# Mutating a minibinder against S-ribosylhomocysteine lyase

The starting design is a helical minibinder of 82 residues, modelled against S-ribosylhomocysteine lyase from Actinomycetes. Every structure here, and every gain, loss or tie, is computed rather than measured.

Target sequence: MPDIDHRVMVPPFLRVAEQRTAVSGAVVYQWDFRIAQPNVSVLSLPVIHSLEHFLGSWLRLRNEFVVTVAPMGCQTGFYITAIDIGCFDEMAELVAGVLVDVIKASAVPLADPTACGQADCHSLVGAQRVAEWLLARRAEWKLTTLEVESFGCP

Starting design: GNMTLKELLEEMAKELLKAIAPDDNKLYDKVSKKYAKKLRKFGKKNGVDVEAEYKAFLESDDDFERSAAMHAAEKKLKAALQ

Backbone model:
């Protein structure tokens, strides 16, 4: 299935990138939460790592059917895997709620060697700056590109 | 120059994220100040008074208070020029 040309992406956005229906009827959604402009900027490892801890811990607290949050290898965003959460408004409200809490946070969750493989590689301030930047642009999250028609989209 | 408000706000969004991404406090402060000044200048050119918002930005050492001041200026500009 062809993906959107990354050169025409307009972050920030939140979109369903893939979905799969199990034999049980449950639907697994992979969300693309894109933050940094592909091929232009890279969220540094401390920043994206701290955001992963916040989103991974706190999205699952808000809705148990969020399965995992994984940083993209290119460090421009996250894949969020969830069961039966395929509506933009619902996922966007979950994400926005976590980001409001990130801004208020005094520490990155689970940033210790028992729970984290690189416990010294975090930036609370960096994660909070991204959260504020995202929330300031909340109205833009539904628009993935300006002028590209989706093809191959489910 | 002849930049529209929409073009200024789009540039600001892109440049702020580029400054946040490397986790560099000096770069972030520099780019934040640059765009606070650009919003002020845009207001002056277009007859929209954002001096209180600019003053609030200058007087704060807190990132979120500074960002809130910039958003207050932005909101005022949008309301006046749309």
């Amino acid at each position: 299935m062809p993906d959107i040309d990354h050169r025409v992406m307009v972050p920030p956005f939140l979109r369903v990138a893939e979905q799969r229906t199990a034999v049980s009827g449950a639907v697994v959604y992979q969300w693309d939460f894109r933050i940094a402009q592909p091929n232009v900027s890279v969220l540094s490892l401390p920043v994206i790592h701290s955001l992963e801890h916040f989103l991974g811990s706190w999205l699952r607290l808000r809705n148990e059917f969020v399965v995992t949050v994984a940083p993209m290898g290119c460090q421009t965003g996250f894949y969020i895997t969830a069961i039966d959460i395929g509506c933009f408004d619902e996922m966007a409200e979950l994400v926005a709620g976590v980001l409001v809490d990130v801004i208020k946070a005094s520490a990155v969750p689970l940033a210790d060697p028992t729970a984290c493989g690189q416990a010294d590689c975090h930036s609370l301030v960096g994660a909070q700056r991204v959260a504020e930047w995202l929330l300031a642009r909340r109205a833009e999250w539904k628009l993935t590109t300006l002028e590209v028609e989706s093809f191959g989209c489910p | 120059g002849n930049m529209t408000l929409k073009e200024l706000l789009e540039e600001m969004a892109k440049e702020l994220l580029k400054a946040i991404a490397p986790d560099d406090n000096k770069l972030y402060d520099k780019v934040s100040k640059k765009y606070a000044k650009k919003l002020r200048k845009f207001g002056k050119k277009n007859g929209v008074d954002v001096e209180a918002e600019y003053k609030a930005f200058l007087e704060s050492d807190d990132d979120f208070e500074r960002s809130a001041a910039m958003h207050a200026a932005e909101k005022k500009l949008k309301a006046a020029l749309q």

The binder lies against a target helix bearing R129, E132, W133 and R137. From the binder's first helix, A13, L17 and I20 gather around the target's W133, while A21 and the following loop meet the target's L43, S44, V47 and S123. Binder residues N25, Y28 and D63 converge on the target's R129, and F64 and S67 meet its E132.

Each mutant is built on, and compared with, the best design so far, called the reference. Mutations always refer to the binder.

## 1. L17→M

Q: L17, in the first helix, rests against the target's I35, A36 and W133. How should L17→M rank against the reference in predicted binding?

A: Above it, so it becomes the reference. Methionine keeps the target's I35 and W133, trading A36 for V130. Its flexible, unbranched chain may fit this hydrophobic patch more comfortably.

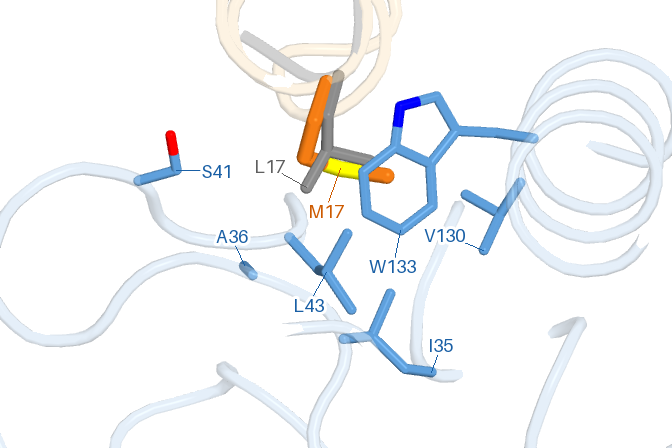
L17→M amid the target's I35, V130 and W133, with the old side chain gray, the new one orange and target residues blue. Only one of the repeated predictions is pictured each time, with dashes for its possible hydrogen bonds; the text counts only contacts that most of the models share.

## 2. M12→R

Q: M12, in the first helix, only grazes the target's R137. Would M12→R be predicted to bind less well than the reference?

A: Yes, far less well. Arginine merely brushes the target's E132, while M17 loses the target's I35 and V130, and K18 loses its V40. Positive charge near R137 may be unwelcome, but the contacts do not explain so large a drop.

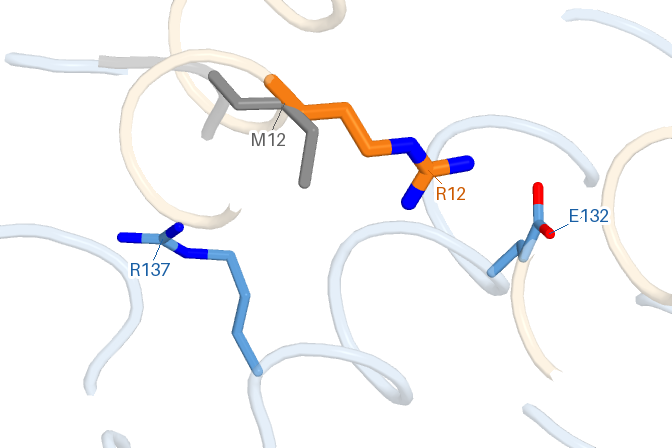
M12→R with the target's E132 and R137.

## 3. A13→E/D23→Y

Q: A13 touches the target's R137 and hydrogen-bonds through its backbone to W133. D23, in the loop, touches the target's V47 and hydrogen-bonds to S123. Hypothetically, would A13→E/D23→Y make binding worse or better?

A: Far worse, by prediction, with no reliable placement on the target. Both new side chains are larger, so crowding is plausible at either site.

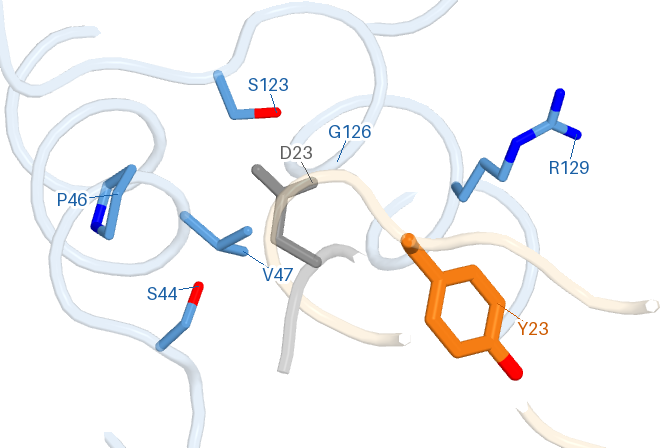
D23→Y near the target's V47 and S123.

## 4. N25→D/F64→K

Q: N25, in the second helix, hydrogen-bonds to the target's R129. F64, in the fourth, lies against the target's I103, Q128 and E132. Where should N25→D/F64→K rank in predicted binding?

A: Level with the reference, which stays. D25 forms a salt bridge with the target's R129, and K64 hydrogen-bonds to the backbone of its I103. M17 and K18 lose the same contacts as in mutant 2. Gains and losses may cancel, or all may be minor.

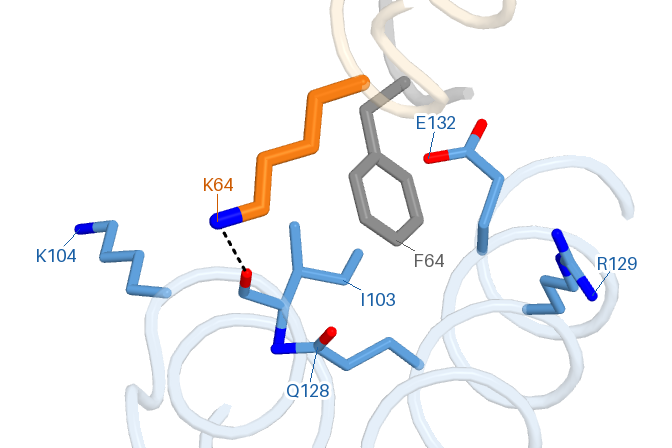
F64→K beside the target's I103, Q128 and E132.

## 5. D23→Y/N25→D

Q: D23 meets the target's V47 and S123, and N25 its R129. Would D23→Y/N25→D be expected to bind less well than the reference?

A: Yes, far less well, and the model finds no convincing pose. Since N25→D is tolerated in mutant 4, suspicion falls on tyrosine, which replaces a compact hydrogen-bonding group with a bulky ring.

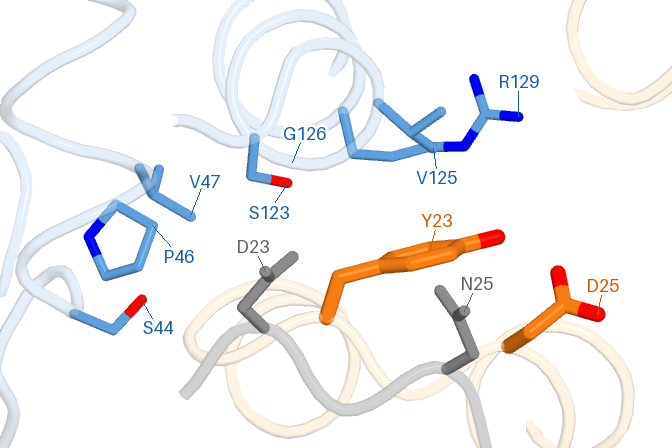
D23→Y/N25→D with the target's V47, S123 and R129.

## 6. Y28→F/D63→A

Q: Y28, in the second helix, leans on the target's R129, with which D63, in the fourth, forms a salt bridge. Would Y28→F/D63→A make modelled binding worse or better?

A: Worse. F28 still meets the target's R129, but A63 only skims E132, and the M17 and K18 contacts slip as before. The missing salt bridge is the likelier cause, though the ring's lost hydroxyl could contribute.

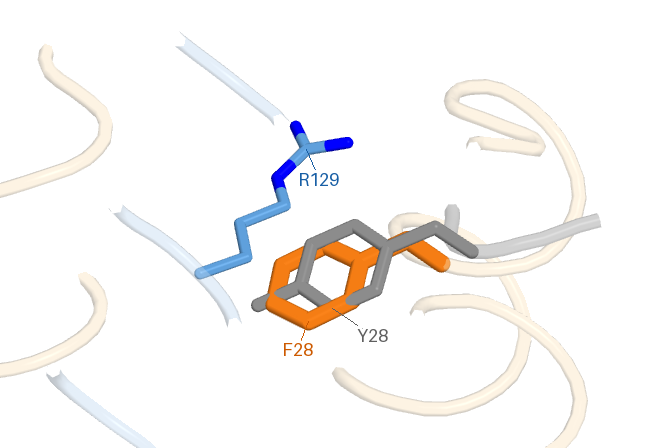
Y28→F against the target's R129.

## 7. A13→G

Q: A13 offers its backbone to the target's W133 and also touches R137. How should A13→G rank in computed binding?

A: Level with the reference, so alanine stays. Glycine loses the target's R137 but keeps the hydrogen bond to W133, which needs no side chain. The methyl group apparently adds little.

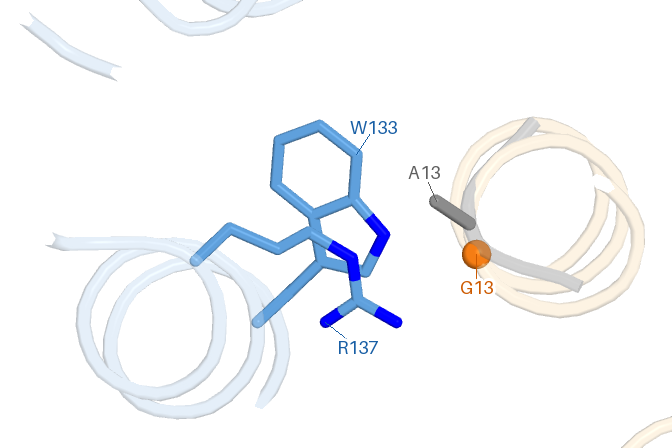
A13→G beside the target's W133 and R137.

## 8. K18→I/D23→W

Q: K18, in the first helix, touches the target's V40, and D23 its V47 and S123. Would K18→I/D23→W be predicted to bind less well than the reference?

A: Yes, far less well, leaving the binder's position uncertain. Every mutant with an aromatic ring at 23 has fared this way, suggesting that the site needs something small and polar, although each carries a second mutation.

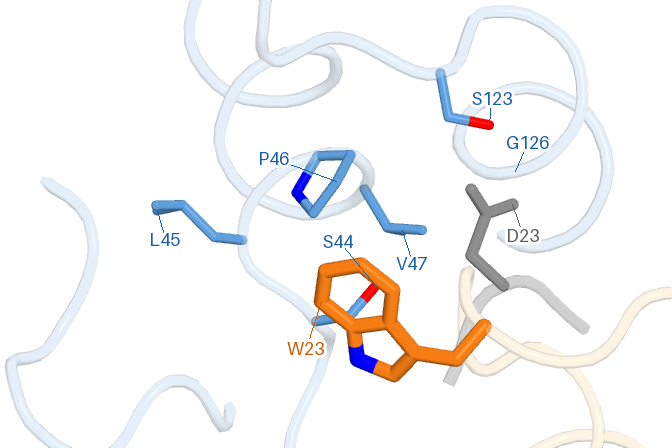
D23→W near the target's V47 and S123, with the mutant laid onto the earlier design's pose.

## 9. M17→W/D63→E

Q: M17 contacts the target's I35, V130 and W133, and D63 pairs with its R129. Hypothetically, would M17→W/D63→E weaken binding or strengthen it?

A: The prediction is weaker binding. E63 keeps the salt bridge. W17 touches the target's I35, A36, L43 and W133 and hydrogen-bonds to S41, but A13, K18 and A21 lose their packing against the target's R137, V40 and L43, respectively. The large ring may displace its neighbours, though the longer acid could share the blame.

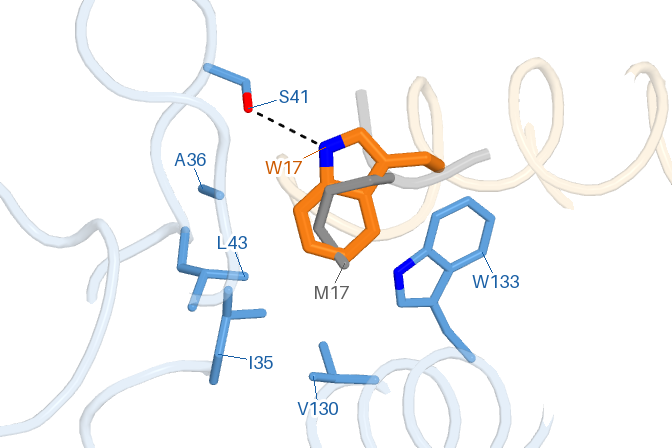
M17→W among the target's I35, S41, L43 and W133.

## 10. K6→L/I20→L

Q: In the first helix, K6 has no lasting target contact, while I20 nestles among the target's R129, V130 and W133. Where should K6→L/I20→L rank in predicted binding?

A: Far below the reference, with no dependable binding pose. Leucine matches isoleucine in size but branches differently, so a shape mismatch at 20 is plausible. An indirect effect of K6→L remains possible.

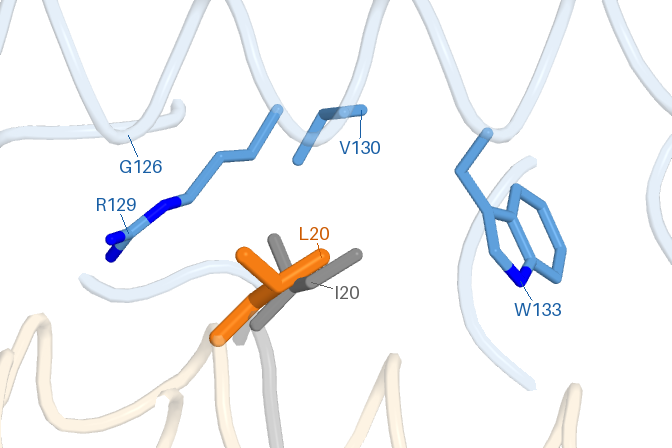
I20→L with the target's R129, V130 and W133.

## 11. A13→S/H71→Y

Q: A13 meets the target's W133 and R137. H71, in the fourth helix, hydrogen-bonds to the target's E132 and touches A136. Would A13→S/H71→Y be expected to bind less well than the reference?

A: No, it is predicted to bind better and becomes the reference. S13 keeps alanine's contacts and adds hydrogen bonds to the target's W133 and R137, while Y71 lies across E132 and A136. M17, K18 and S67 lose the target's I35, V40 and E132, respectively. Either the added hydrogen bonds or the broader ring could account for the gain.

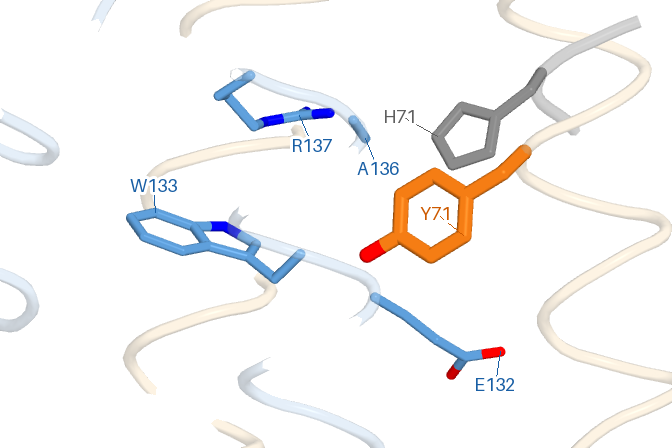
H71→Y beside the target's E132 and A136.

## 12. Y71→F

Q: Y71 covers the target's E132 and A136. Would Y71→F make modelled binding worse or better?

A: Worse. Phenylalanine keeps the target's A136 but loses E132, although K18 regains the target's V40. Only a hydroxyl has gone, so that group probably supplies useful reach or polarity, even without an evident hydrogen bond.

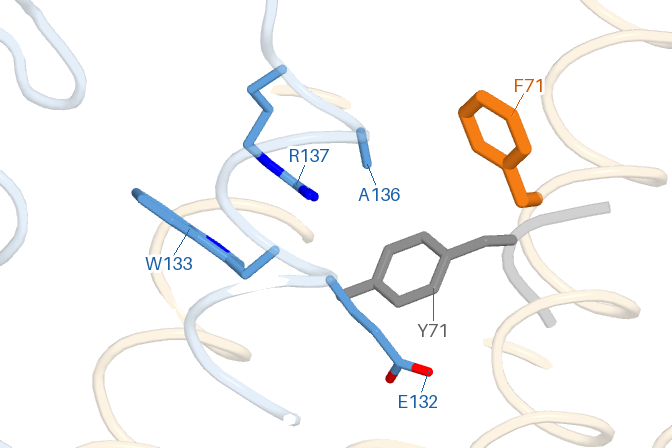
Y71→F with the target's E132 and A136.

## 13. M17→A

Q: M17 now rests mainly against the target's W133. How should M17→A rank in computed binding?

A: Far below the reference, and the binder no longer docks convincingly. Alanine presumably leaves a hollow beside the target's tryptophan, where leucine and methionine both provide hydrophobic bulk.

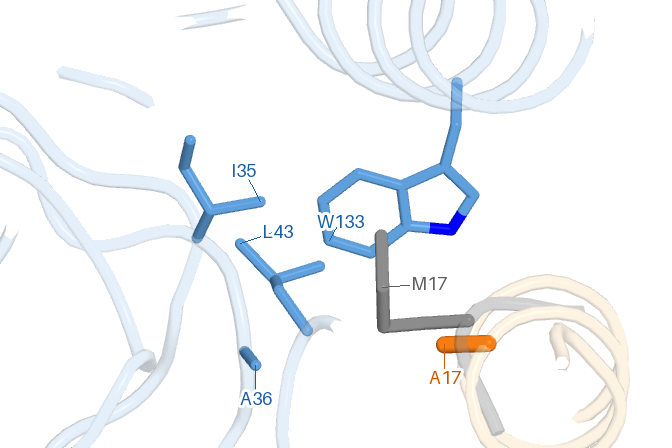
M17→A near the target's I35 and W133, with the mutant laid onto the earlier design's pose.

## 14. P22→S/Y71→I

Q: P22, in the loop, lightly touches the target's V42 and S44, and Y71 spans its E132 and A136. Would P22→S/Y71→I be predicted to bind less well than the reference?

A: Yes, far less well. S22 just brushes the target's S44, and I71 holds only A136, though M17 recovers the target's I35. Removing proline may loosen the loop, compounding the loss of tyrosine's reach.

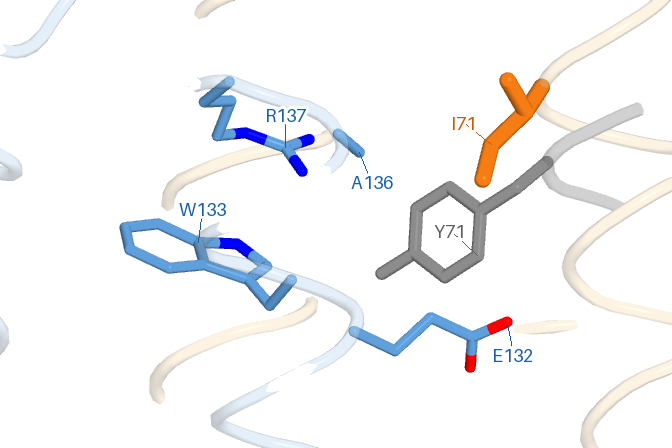
Y71→I with the target's E132 and A136.

## 15. A21→G/F64→W

Q: A21, ending the first helix, touches the target's L43 and hydrogen-bonds through its backbone to S44. F64 now lies against the target's E132. Hypothetically, would A21→G/F64→W make binding worse or better?

A: Far worse, by prediction. W64 spreads over the target's I103, Q128, R129 and E132, but G21 abandons L43 and S44. I20 trades the target's W133 for G126, and D23 loses the target's V47 and S123 as P22 takes up P46 and S123. Glycine's flexibility or tryptophan's bulk may have shifted the whole loop.

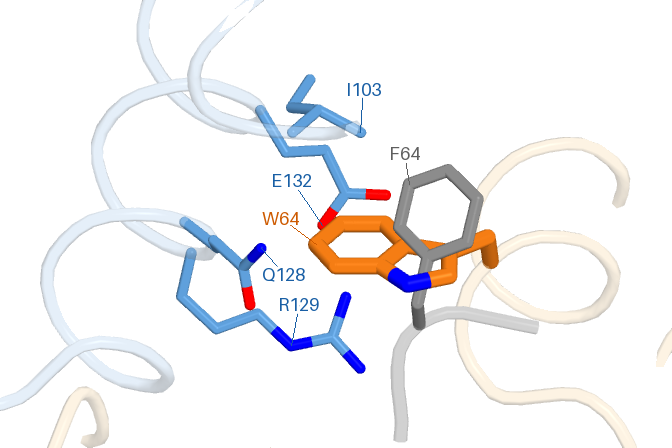
F64→W against the target's I103, Q128, R129 and E132.

## 16. E74→K

Q: E74, in the fourth helix, forms a salt bridge with the target's R137. Where should E74→K rank in predicted binding?

A: Far below the reference. Lysine finds no stable partner. The binder's E10 pairs with the target's R137 instead, but comes near its like-charged E140. F64 and Y71 lose the target's E132, and Y71 also loses A136. Reversing the charge probably pushes this helix away.

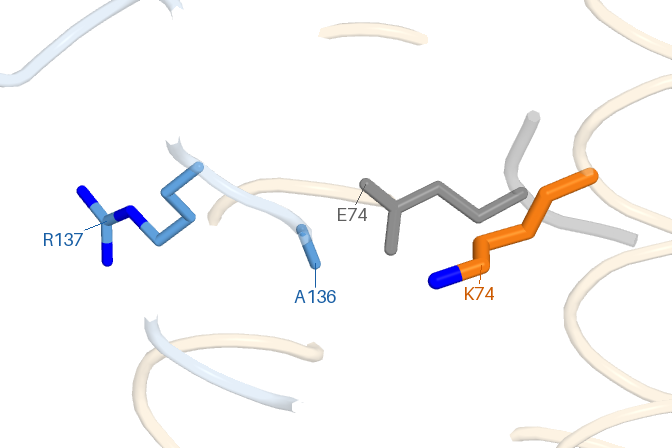
E74→K near the target's A136 and R137.

## 17. Y71→V

Q: Y71 bridges the target's E132 and A136. Would Y71→V be expected to bind less well than the reference?

A: Yes, less well. Valine touches only the target's A136, and S67 picks up E132. Phenylalanine, isoleucine and valine all miss that glutamate, suggesting that a ring with a polar tip suits this spot.

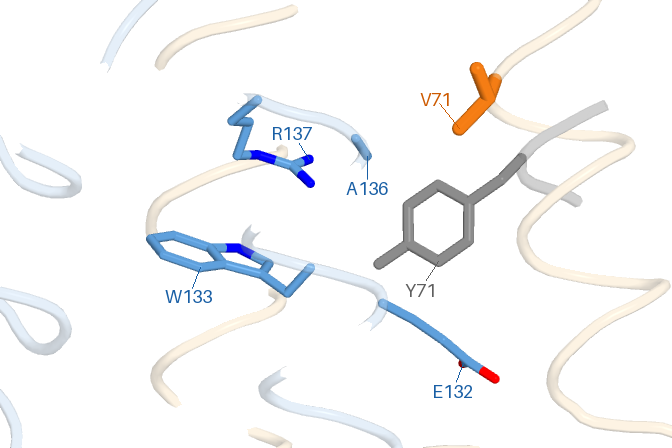
Y71→V with the target's E132 and A136.

## 18. L9→I/F64→K

Q: L9, in the first helix, grazes the target's R137, and F64 rests against its E132. Would L9→I/F64→K make modelled binding worse or better?

A: Better, and it becomes the reference. I9 still grazes the target's R137, while K64 only skims I103, A105, Q128 and E132. S13 loses its packing against R137, and the binder's K78 approaches that like charge. Lysine may complement the acidic E132, but mutant 4 also carries it and only ties. The contacts do not explain the gain, and neither mutation can claim it alone.

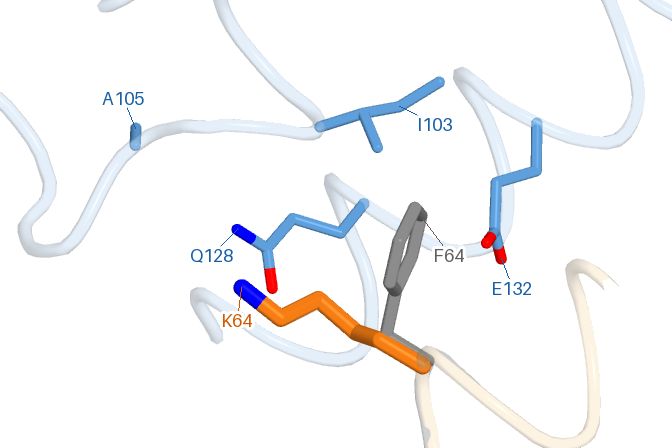
F64→K near the target's I103, A105, Q128 and E132.

## The best design

Mutant 18 is the best overall, carrying L9→I/A13→S/L17→M/F64→K/H71→Y. It is predicted to bind far better than the starting design, with a confidently modelled interface.

Final design: GNMTLKELIEEMSKELMKAIAPDDNKLYDKVSKKYAKKLRKFGKKNGVDVEAEYKAFLESDDDKERSAAMYAAEKKLKAALQ

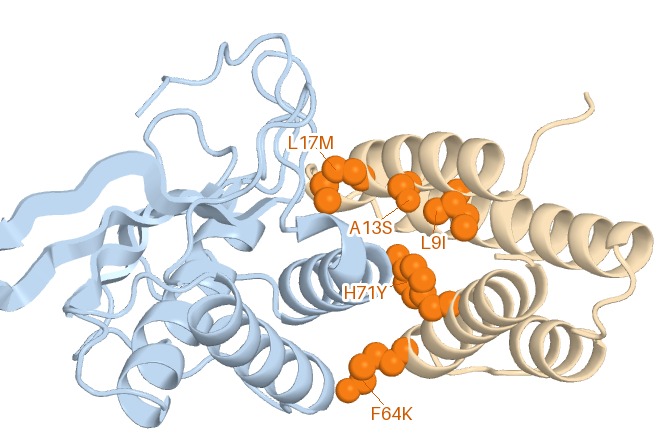
The final complex, with the target pale blue, the binder pale orange and side chains that differ from the start as orange spheres.

## What this target wants

The predictions favor hydrophobic cover for the target's W133: methionine at binder position 17 and, less certainly, isoleucine at 20. Beside them, a small residue at 13 keeps a backbone hydrogen bond to W133, and serine can also hydrogen-bond to the target's R137.

They favor acids facing the target's arginines, most clearly E74 opposite R137, and probably D63 opposite R129, supported by N25 and Y28. Tyrosine is preferred at 71, spanning the target's E132 and A136, while 64 can do without a ring. Around the loop, they favor keeping A21 against the target's L43 and S44, P22 next to it, and compact D23 at the target's V47 and S123, though this evidence comes from paired mutations.

The changes to avoid are positive charge at 12 or 74, alanine at 17, purely hydrophobic replacements at 71 and, probably, aromatic bulk at 17 or 23. Extra contacts from a large side chain are no assurance of better predicted binding when its neighbours lose theirs.